Scientist: The target is a YkgJ family cysteine cluster protein from Myxococcia.

Target sequence: MSVPWFADGLRFACTRCGNCCRGAGSVRVSDAEIVRLSRRLALDDLEFRAMYTRRLRGGDVSLRETREKACVFYDPAVGCRVHSDRPLQCRSWPFWSAVVHSPERWAEEAQNCPGMNRGPRRDAGHIARTAERDGTSMGRTAQGSLRRR

Starting binder sequence: MSMFEEIKEKIKDLNDEELREYAREVLDDAIKSGSIGPSSEEQYEDDFETMLEQFKLMRERLRR

Predicted starting complex, target first:
Amino acid sequence: MSVPWFADGLRFACTRCGNCCRGAGSVRVSDAEIVRLSRRLALDDLEFRAMYTRRLRGGDVSLRETREKACVFYDPAVGCRVHSDRPLQCRSWPFWSAVVHSPERWAEEAQNCPGMNRGPRRDAGHIARTAERDGTSMGRTAQGSLRRR
Amino acid sequence: MSMFEEIKEKIKDLNDEELREYAREVLDDAIKSGSIGPSSEEQYEDDFETMLEQFKLMRERLRR
């Protein structure tokens, strides 16, 4: 077993810049997250699914995007309208397995996220656990996180 | 009346063919306004099917 390159921890504090709300890709949501977001917005689950979600290839469910390729809940004036109830994918950023894979990938993403390398330091154990279940693959994570293990 | 209340009032009495047309109108209007981004033809069909399925369940719930 090798020591991860982030063994001394990494710093992060979200500045609500909105970059991850506007980035390429999809924001995956679980059924439980749909329930939580629906309750926050005073909608039942059918209303939420109809207007705020779309299906991805492979069957995962994503939040919808606007014409500007931003998450439907991104508001330029305030950032994410549902920030405290963000899906796991958004809450785990920037500690996705793909982002913490190497210092080079971390540095590349830090160019577009002003909160990276700032704020509280997260220890390596926290980072590794977060990367194992980062929400980017709904039940498919780094090899050790599937419930049927 | 909120958008969701308007949708519920509209779909309550629609038959299946009318509901399909309405769901397409709602999706197309959202794309035209920019609320939902343009997508590939394949993604559009998935978006439409998702919205129609939810509208059918909403209509069923309202008729109970």

Colleague: Every structure and binding outcome here is a computed prediction, not a measurement.

Scientist: Does changing the binder's Arg61 to Asn weaken binding?

Colleague: Yes, it is predicted to. Arg61, in the third helix, forms salt bridges with the target's Asp44 and Asp45 and rests against its Leu46. Short, neutral Asn probably cannot serve this acidic patch, and no reliable pose emerges. Arg stays.

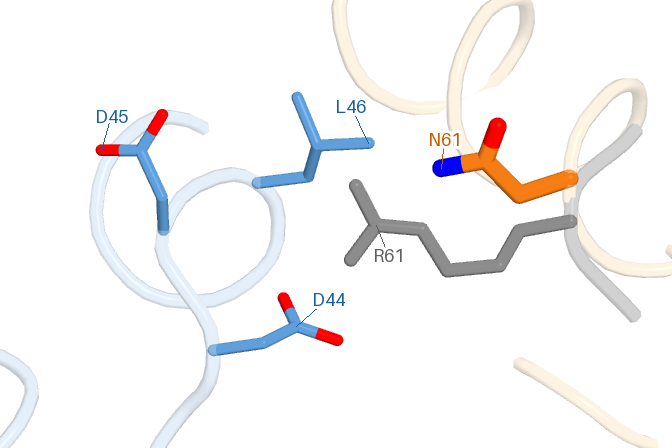
Arg61 to Asn beside target Asp44, Asp45 and Leu46, with the old side chain gray, the new orange and the target blue. Throughout, dashed lines are the polar contacts of just the one model drawn; the text counts only contacts that most of the models share.

Scientist: What do Lys32 to Arg and Leu57 to Ile do together?

Colleague: They loosen the predicted interaction, so both are dropped. In the parent sequence, second-helix Lys32 hydrogen-bonds through its backbone to target Arg67, and third-helix Leu57 lies against target Leu46. The variant's placement is uncertain, and neither edit can be singled out.

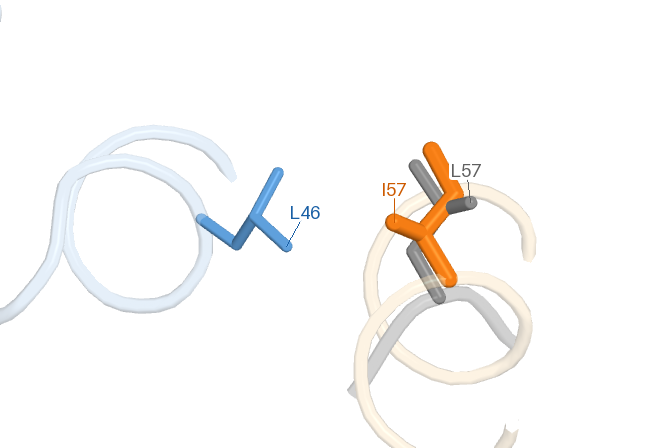
Leu57 to Ile, with target Leu46.

Scientist: Does Leu57 to Lys improve or worsen binding?

Colleague: It improves predicted binding and enters the parent sequence. Lys keeps the contact with target Leu46. Its positive charge may suit the acidic residues nearby, though no new salt bridge appears.

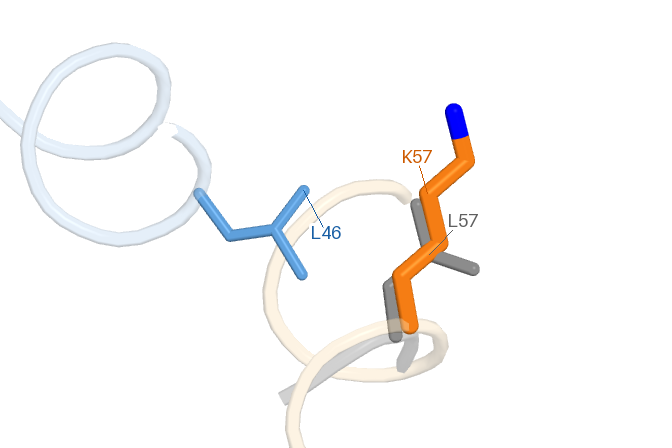
Leu57 to Lys, with target Leu46.

Scientist: Would the Glu53 to Asn variant be preferred?

Colleague: No, the parent sequence is expected to bind better and is retained. Glu53, in the third helix, forms a salt bridge with target Arg55. Asn removes that charge, but with no dependable pose, the cause is unsettled.

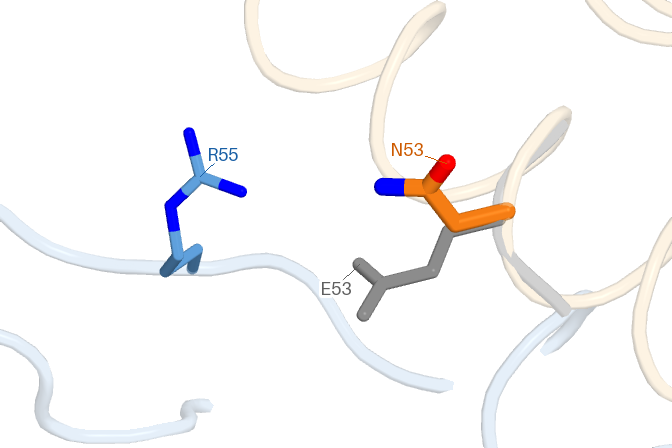
Glu53 to Asn, with target Arg55.

Scientist: Does Ser35 to Lys make a weaker binder?

Colleague: No, predicted binding is about the same, and the edit is set aside. This loop Ser only brushes the target's Glu65, Thr66 and Val72, and Lys merely grazes Glu65 and Thr66.

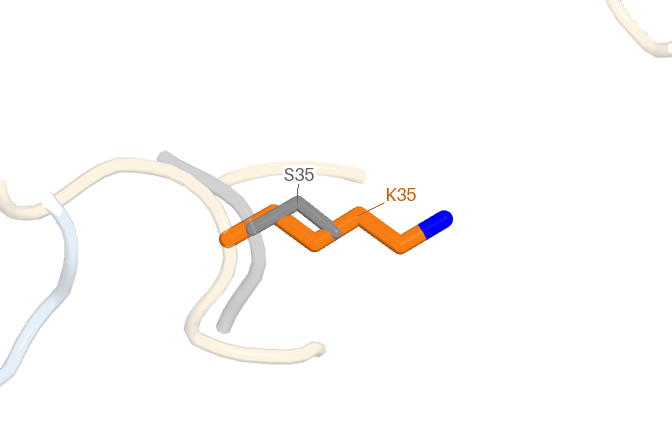
Ser35 to Lys, with no target residue close enough to draw.

Scientist: What happens with Ser35 to Lys plus Gln54 to Tyr?

Colleague: The modeled interaction tightens, and both edits carry forward. Third-helix Gln54 sits against target Arg49 and Ala50, while Tyr also reaches Leu46. Lys35 still hardly touches the target and was neutral alone, so the broad aromatic ring probably supplies the gain.

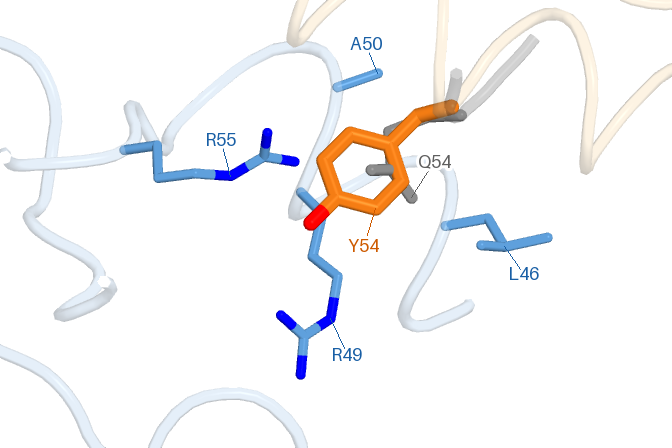
Gln54 to Tyr, with target Leu46, Arg49, Ala50 and Arg55.

Scientist: Is the binder's Met51 to Tyr an improvement?

Colleague: No, it worsens predicted binding, so Met stays. From the third helix, Met skims the target's Ala50, Met51 and Arg64. Tyr skims only Ala50 and Arg64, and binder Phe55 loses contact with Ala50. The rigid ring may disturb neighboring packing.

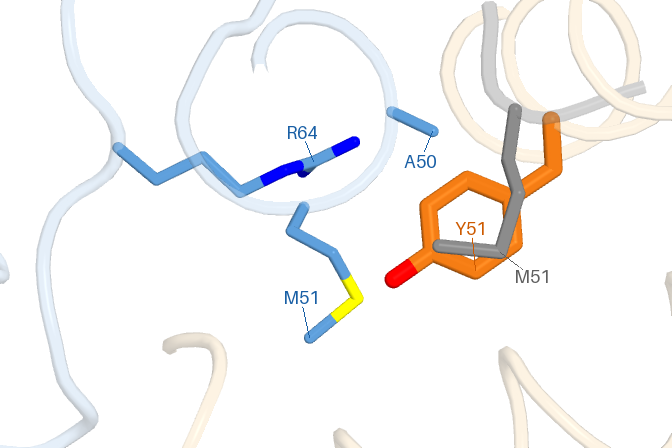
Binder Met51 to Tyr, with target Ala50, Met51 and Arg64.

Scientist: Would Arg61 to Tyr be preferred?

Colleague: No, the predictions favor keeping the parent sequence. Tyr gives up Arg's salt bridge to target Asp44 and its packing against Leu46. Binder Lys8 picks up a bridge to Asp44, apparently without compensating.

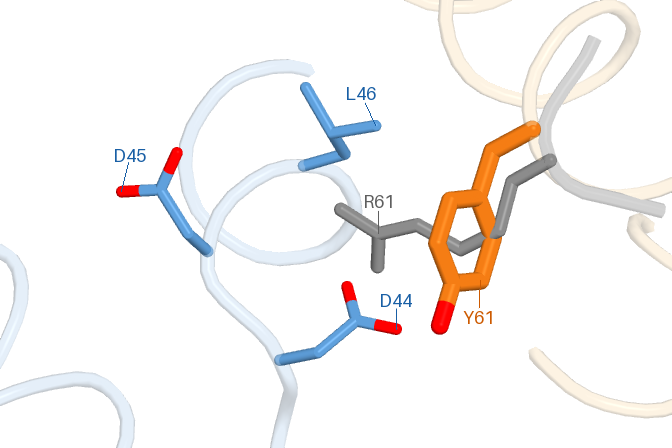
Arg61 to Tyr, with target Asp44, Asp45 and Leu46.

Scientist: Does Ala30 to Met weaken binding?

Colleague: No, it is predicted to strengthen it, and joins the parent sequence. Ala30, in the second helix, makes no lasting target contact, whereas the longer Met reaches the target's Met51. That hydrophobic contact plausibly outweighs binder Tyr54 slipping off target Leu46.

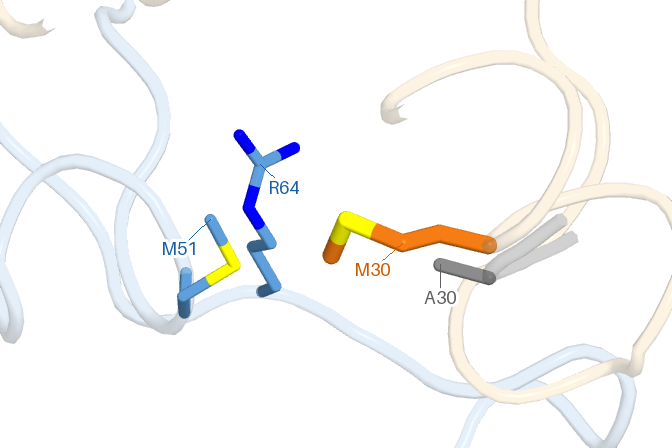
Ala30 to Met, with target Met51 and Arg64.

Scientist: What does Asp47 to Gln do to the interaction?

Colleague: It loosens it greatly in the prediction, so Asp stays. This third-helix residue forms a salt bridge with target Arg64. Gln offers a neutral hydrogen bond instead and leans on target Arg54. Binder Glu42 and Thr50 gain contacts, but Lys32 and Gly34 lose their backbone hydrogen bonds to target Arg67. The charge pair may hold this region in register.

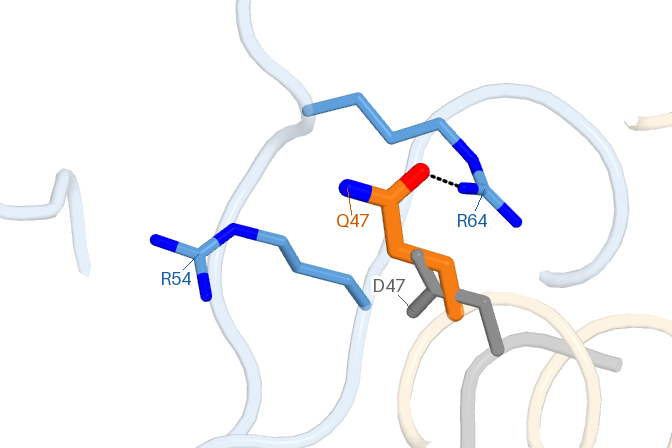
Asp47 to Gln, with target Arg54 and Arg64.

Scientist: Does Phe4 to Val help or hurt?

Colleague: It helps predicted binding and is carried forward. In the first helix, Phe contacts the target's Leu43, Glu47, Met51 and Tyr52, while the smaller Val keeps only Leu43 and Glu47. The contacts don't explain the gain.

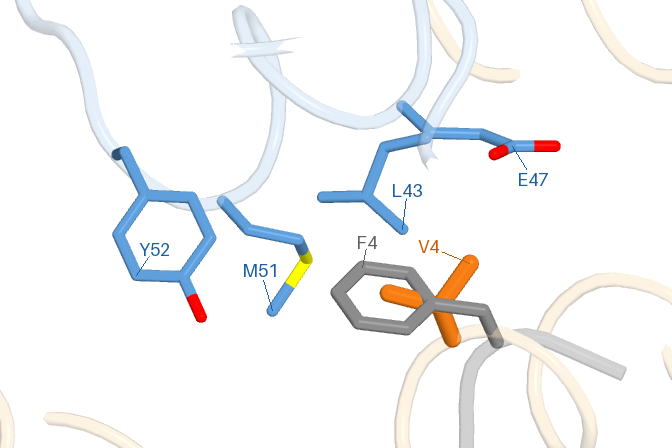
Phe4 to Val, with target Leu43, Glu47, Met51 and Tyr52.

Scientist: Would a variant with Ile31 to Pro and Gly37 to Pro be preferred?

Colleague: No, the parent sequence is predicted to bind far better and stands. Second-helix Ile31 grazes target Arg67, and that touch disappears. Loop Gly37 pairs backbone to backbone with target Glu65, whereas Pro37 meets Arg64, Thr66 and Val72. The binder shifts, losing contacts from its Val4, Lys8 and Met30. Proline lacks a backbone NH and restricts geometry, so either edit could be responsible.

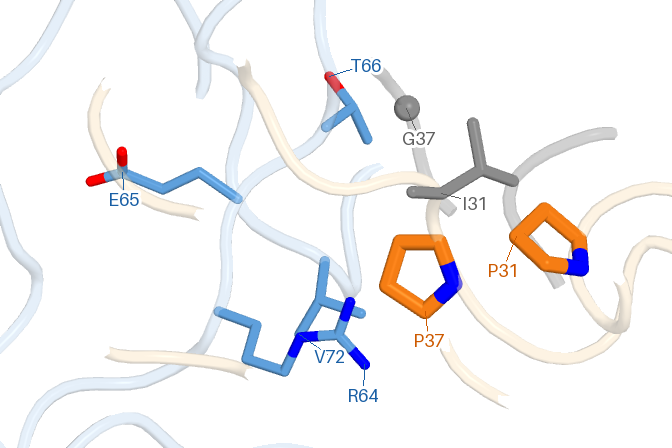
Gly37 to Pro and Ile31 to Pro, with the old binder overlaid on the new pose near target Arg64, Glu65, Thr66 and Val72.

Scientist: Do the binder edits Ile36 to Lys and Met51 to Val weaken binding?

Colleague: Yes, severely in the prediction, and neither is kept. Loop Ile36 packs against target Arg64, while binder Met51 lightly touches target Ala50 and Arg64. The variant has no trustworthy pose. Lys might repel Arg64, and Val is a poor helix former, but their effects can't be separated.

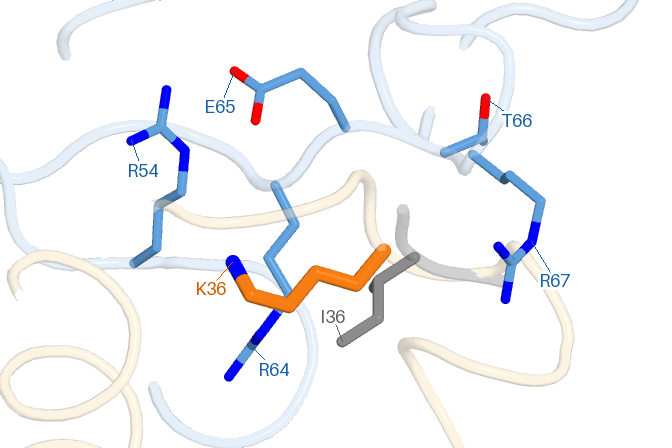
Ile36 to Lys, with target Arg54, Arg64, Glu65, Thr66 and Arg67.

Scientist: What do Lys35 to Ser and Gly37 to Val do?

Colleague: They loosen the modeled interaction sharply, and both are discarded. Position 35 remains marginal, but Val37 loses Gly's backbone hydrogen bond to target Glu65 and just brushes Thr66. Since Ser and Lys looked interchangeable earlier, Val is the likelier cause, perhaps because the loop needs glycine's flexibility.

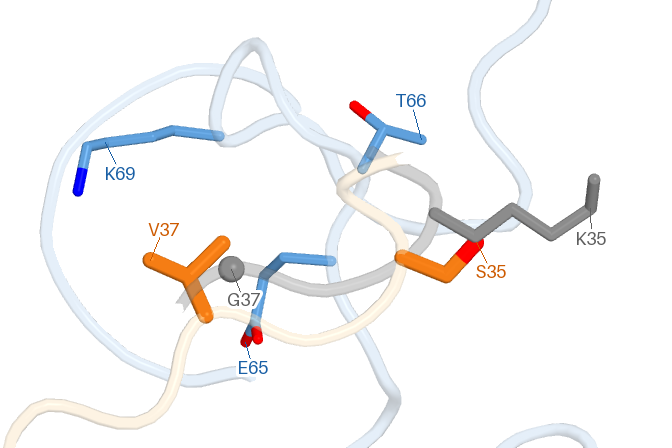
Gly37 to Val and Lys35 to Ser, with the old binder overlaid on the new pose near target Glu65, Thr66 and Lys69.

Scientist: Does Arg61 to Trp improve or worsen binding?

Colleague: It worsens predicted binding, so Arg remains. Trp loses the contacts with target Asp44, Asp45 and Leu46, although binder Thr50 gains one with target Arg55. As with Asn and Tyr, the missing positive charge probably matters.

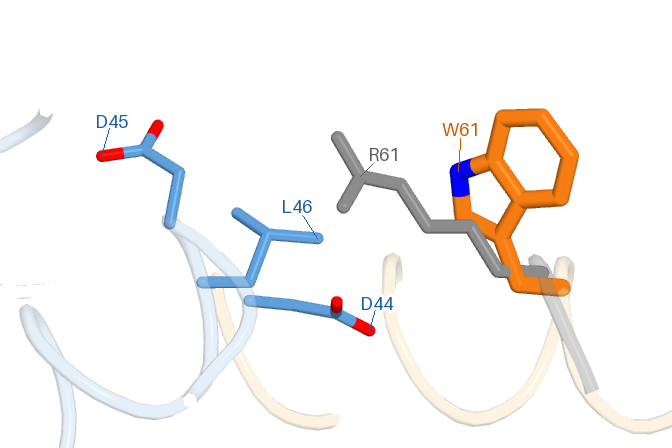
Arg61 to Trp, with target Asp44, Asp45 and Leu46.

Scientist: Would Glu53 to Ile be preferred?

Colleague: No, neither version is expected to bind better, so Glu stays. Ile loses the salt bridge to target Arg55, while binder Gln43 gains a hydrogen bond to target Arg54. The bridge thus seems dispensable, and Asn's earlier setback may reflect its poorer fit in a helix.

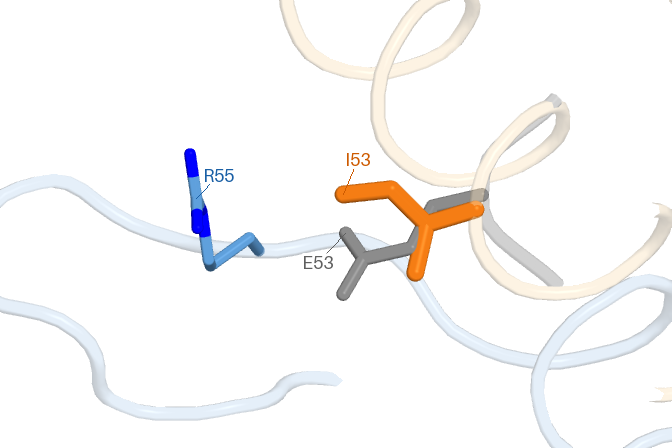
Glu53 to Ile, with target Arg55.

Scientist: Does Tyr54 to His make a weaker binder?

Colleague: No, predicted binding is essentially unchanged, and Tyr is retained. Both rings lie against target Arg49 and Ala50, suggesting that either flat side chain serves.

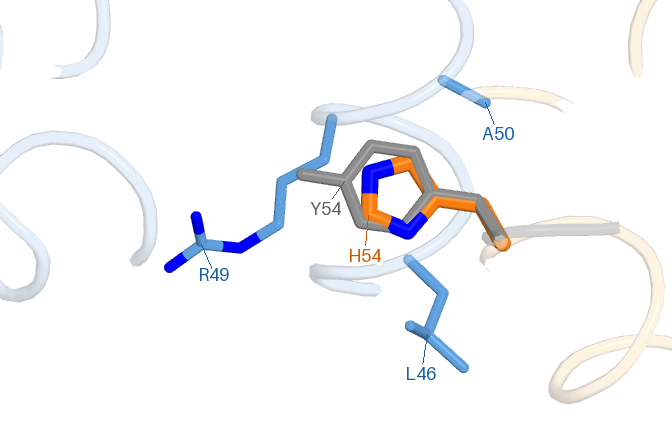
Tyr54 to His, with target Leu46, Arg49 and Ala50.

Scientist: Which design is best overall?

Colleague: The one combining Phe4 to Val, Ala30 to Met, Ser35 to Lys, Gln54 to Tyr and Leu57 to Lys. It has a confidently modeled interface and is predicted to bind far better than the starting design.

Final sequence: MSMVEEIKEKIKDLNDEELREYAREVLDDMIKSGKIGPSSEEQYEDDFETMLEYFKKMRERLRR

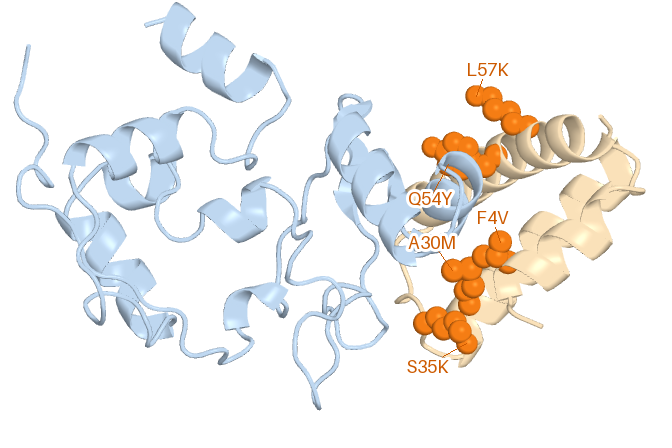
The final complex, with the target pale blue, the binder pale orange and side chains that differ from the start as orange spheres.

Scientist: What does this target want from a binder?

Colleague: The predictions favor complementary charges: binder Arg61 facing target Asp44 and Asp45, and binder Asp47 facing target Arg64. Along the target's helix, they favor Lys57 against Leu46, a ring at position 54 against Arg49 and Ala50, Met30 against Met51, and Val over Phe at position 4, beside Leu43 and Glu47.

They also favor an intact binder loop, with Gly34 and Gly37 making backbone hydrogen bonds to target Arg67 and Glu65, and Ile36 resting on Arg64. Binder position 35 accepts Ser or Lys, and 53 accepts Glu or Ile. They argue against neutralizing positions 47 or 61, putting Asn at 53 or Tyr at 51 and, on evidence from paired edits only, replacing Gly37.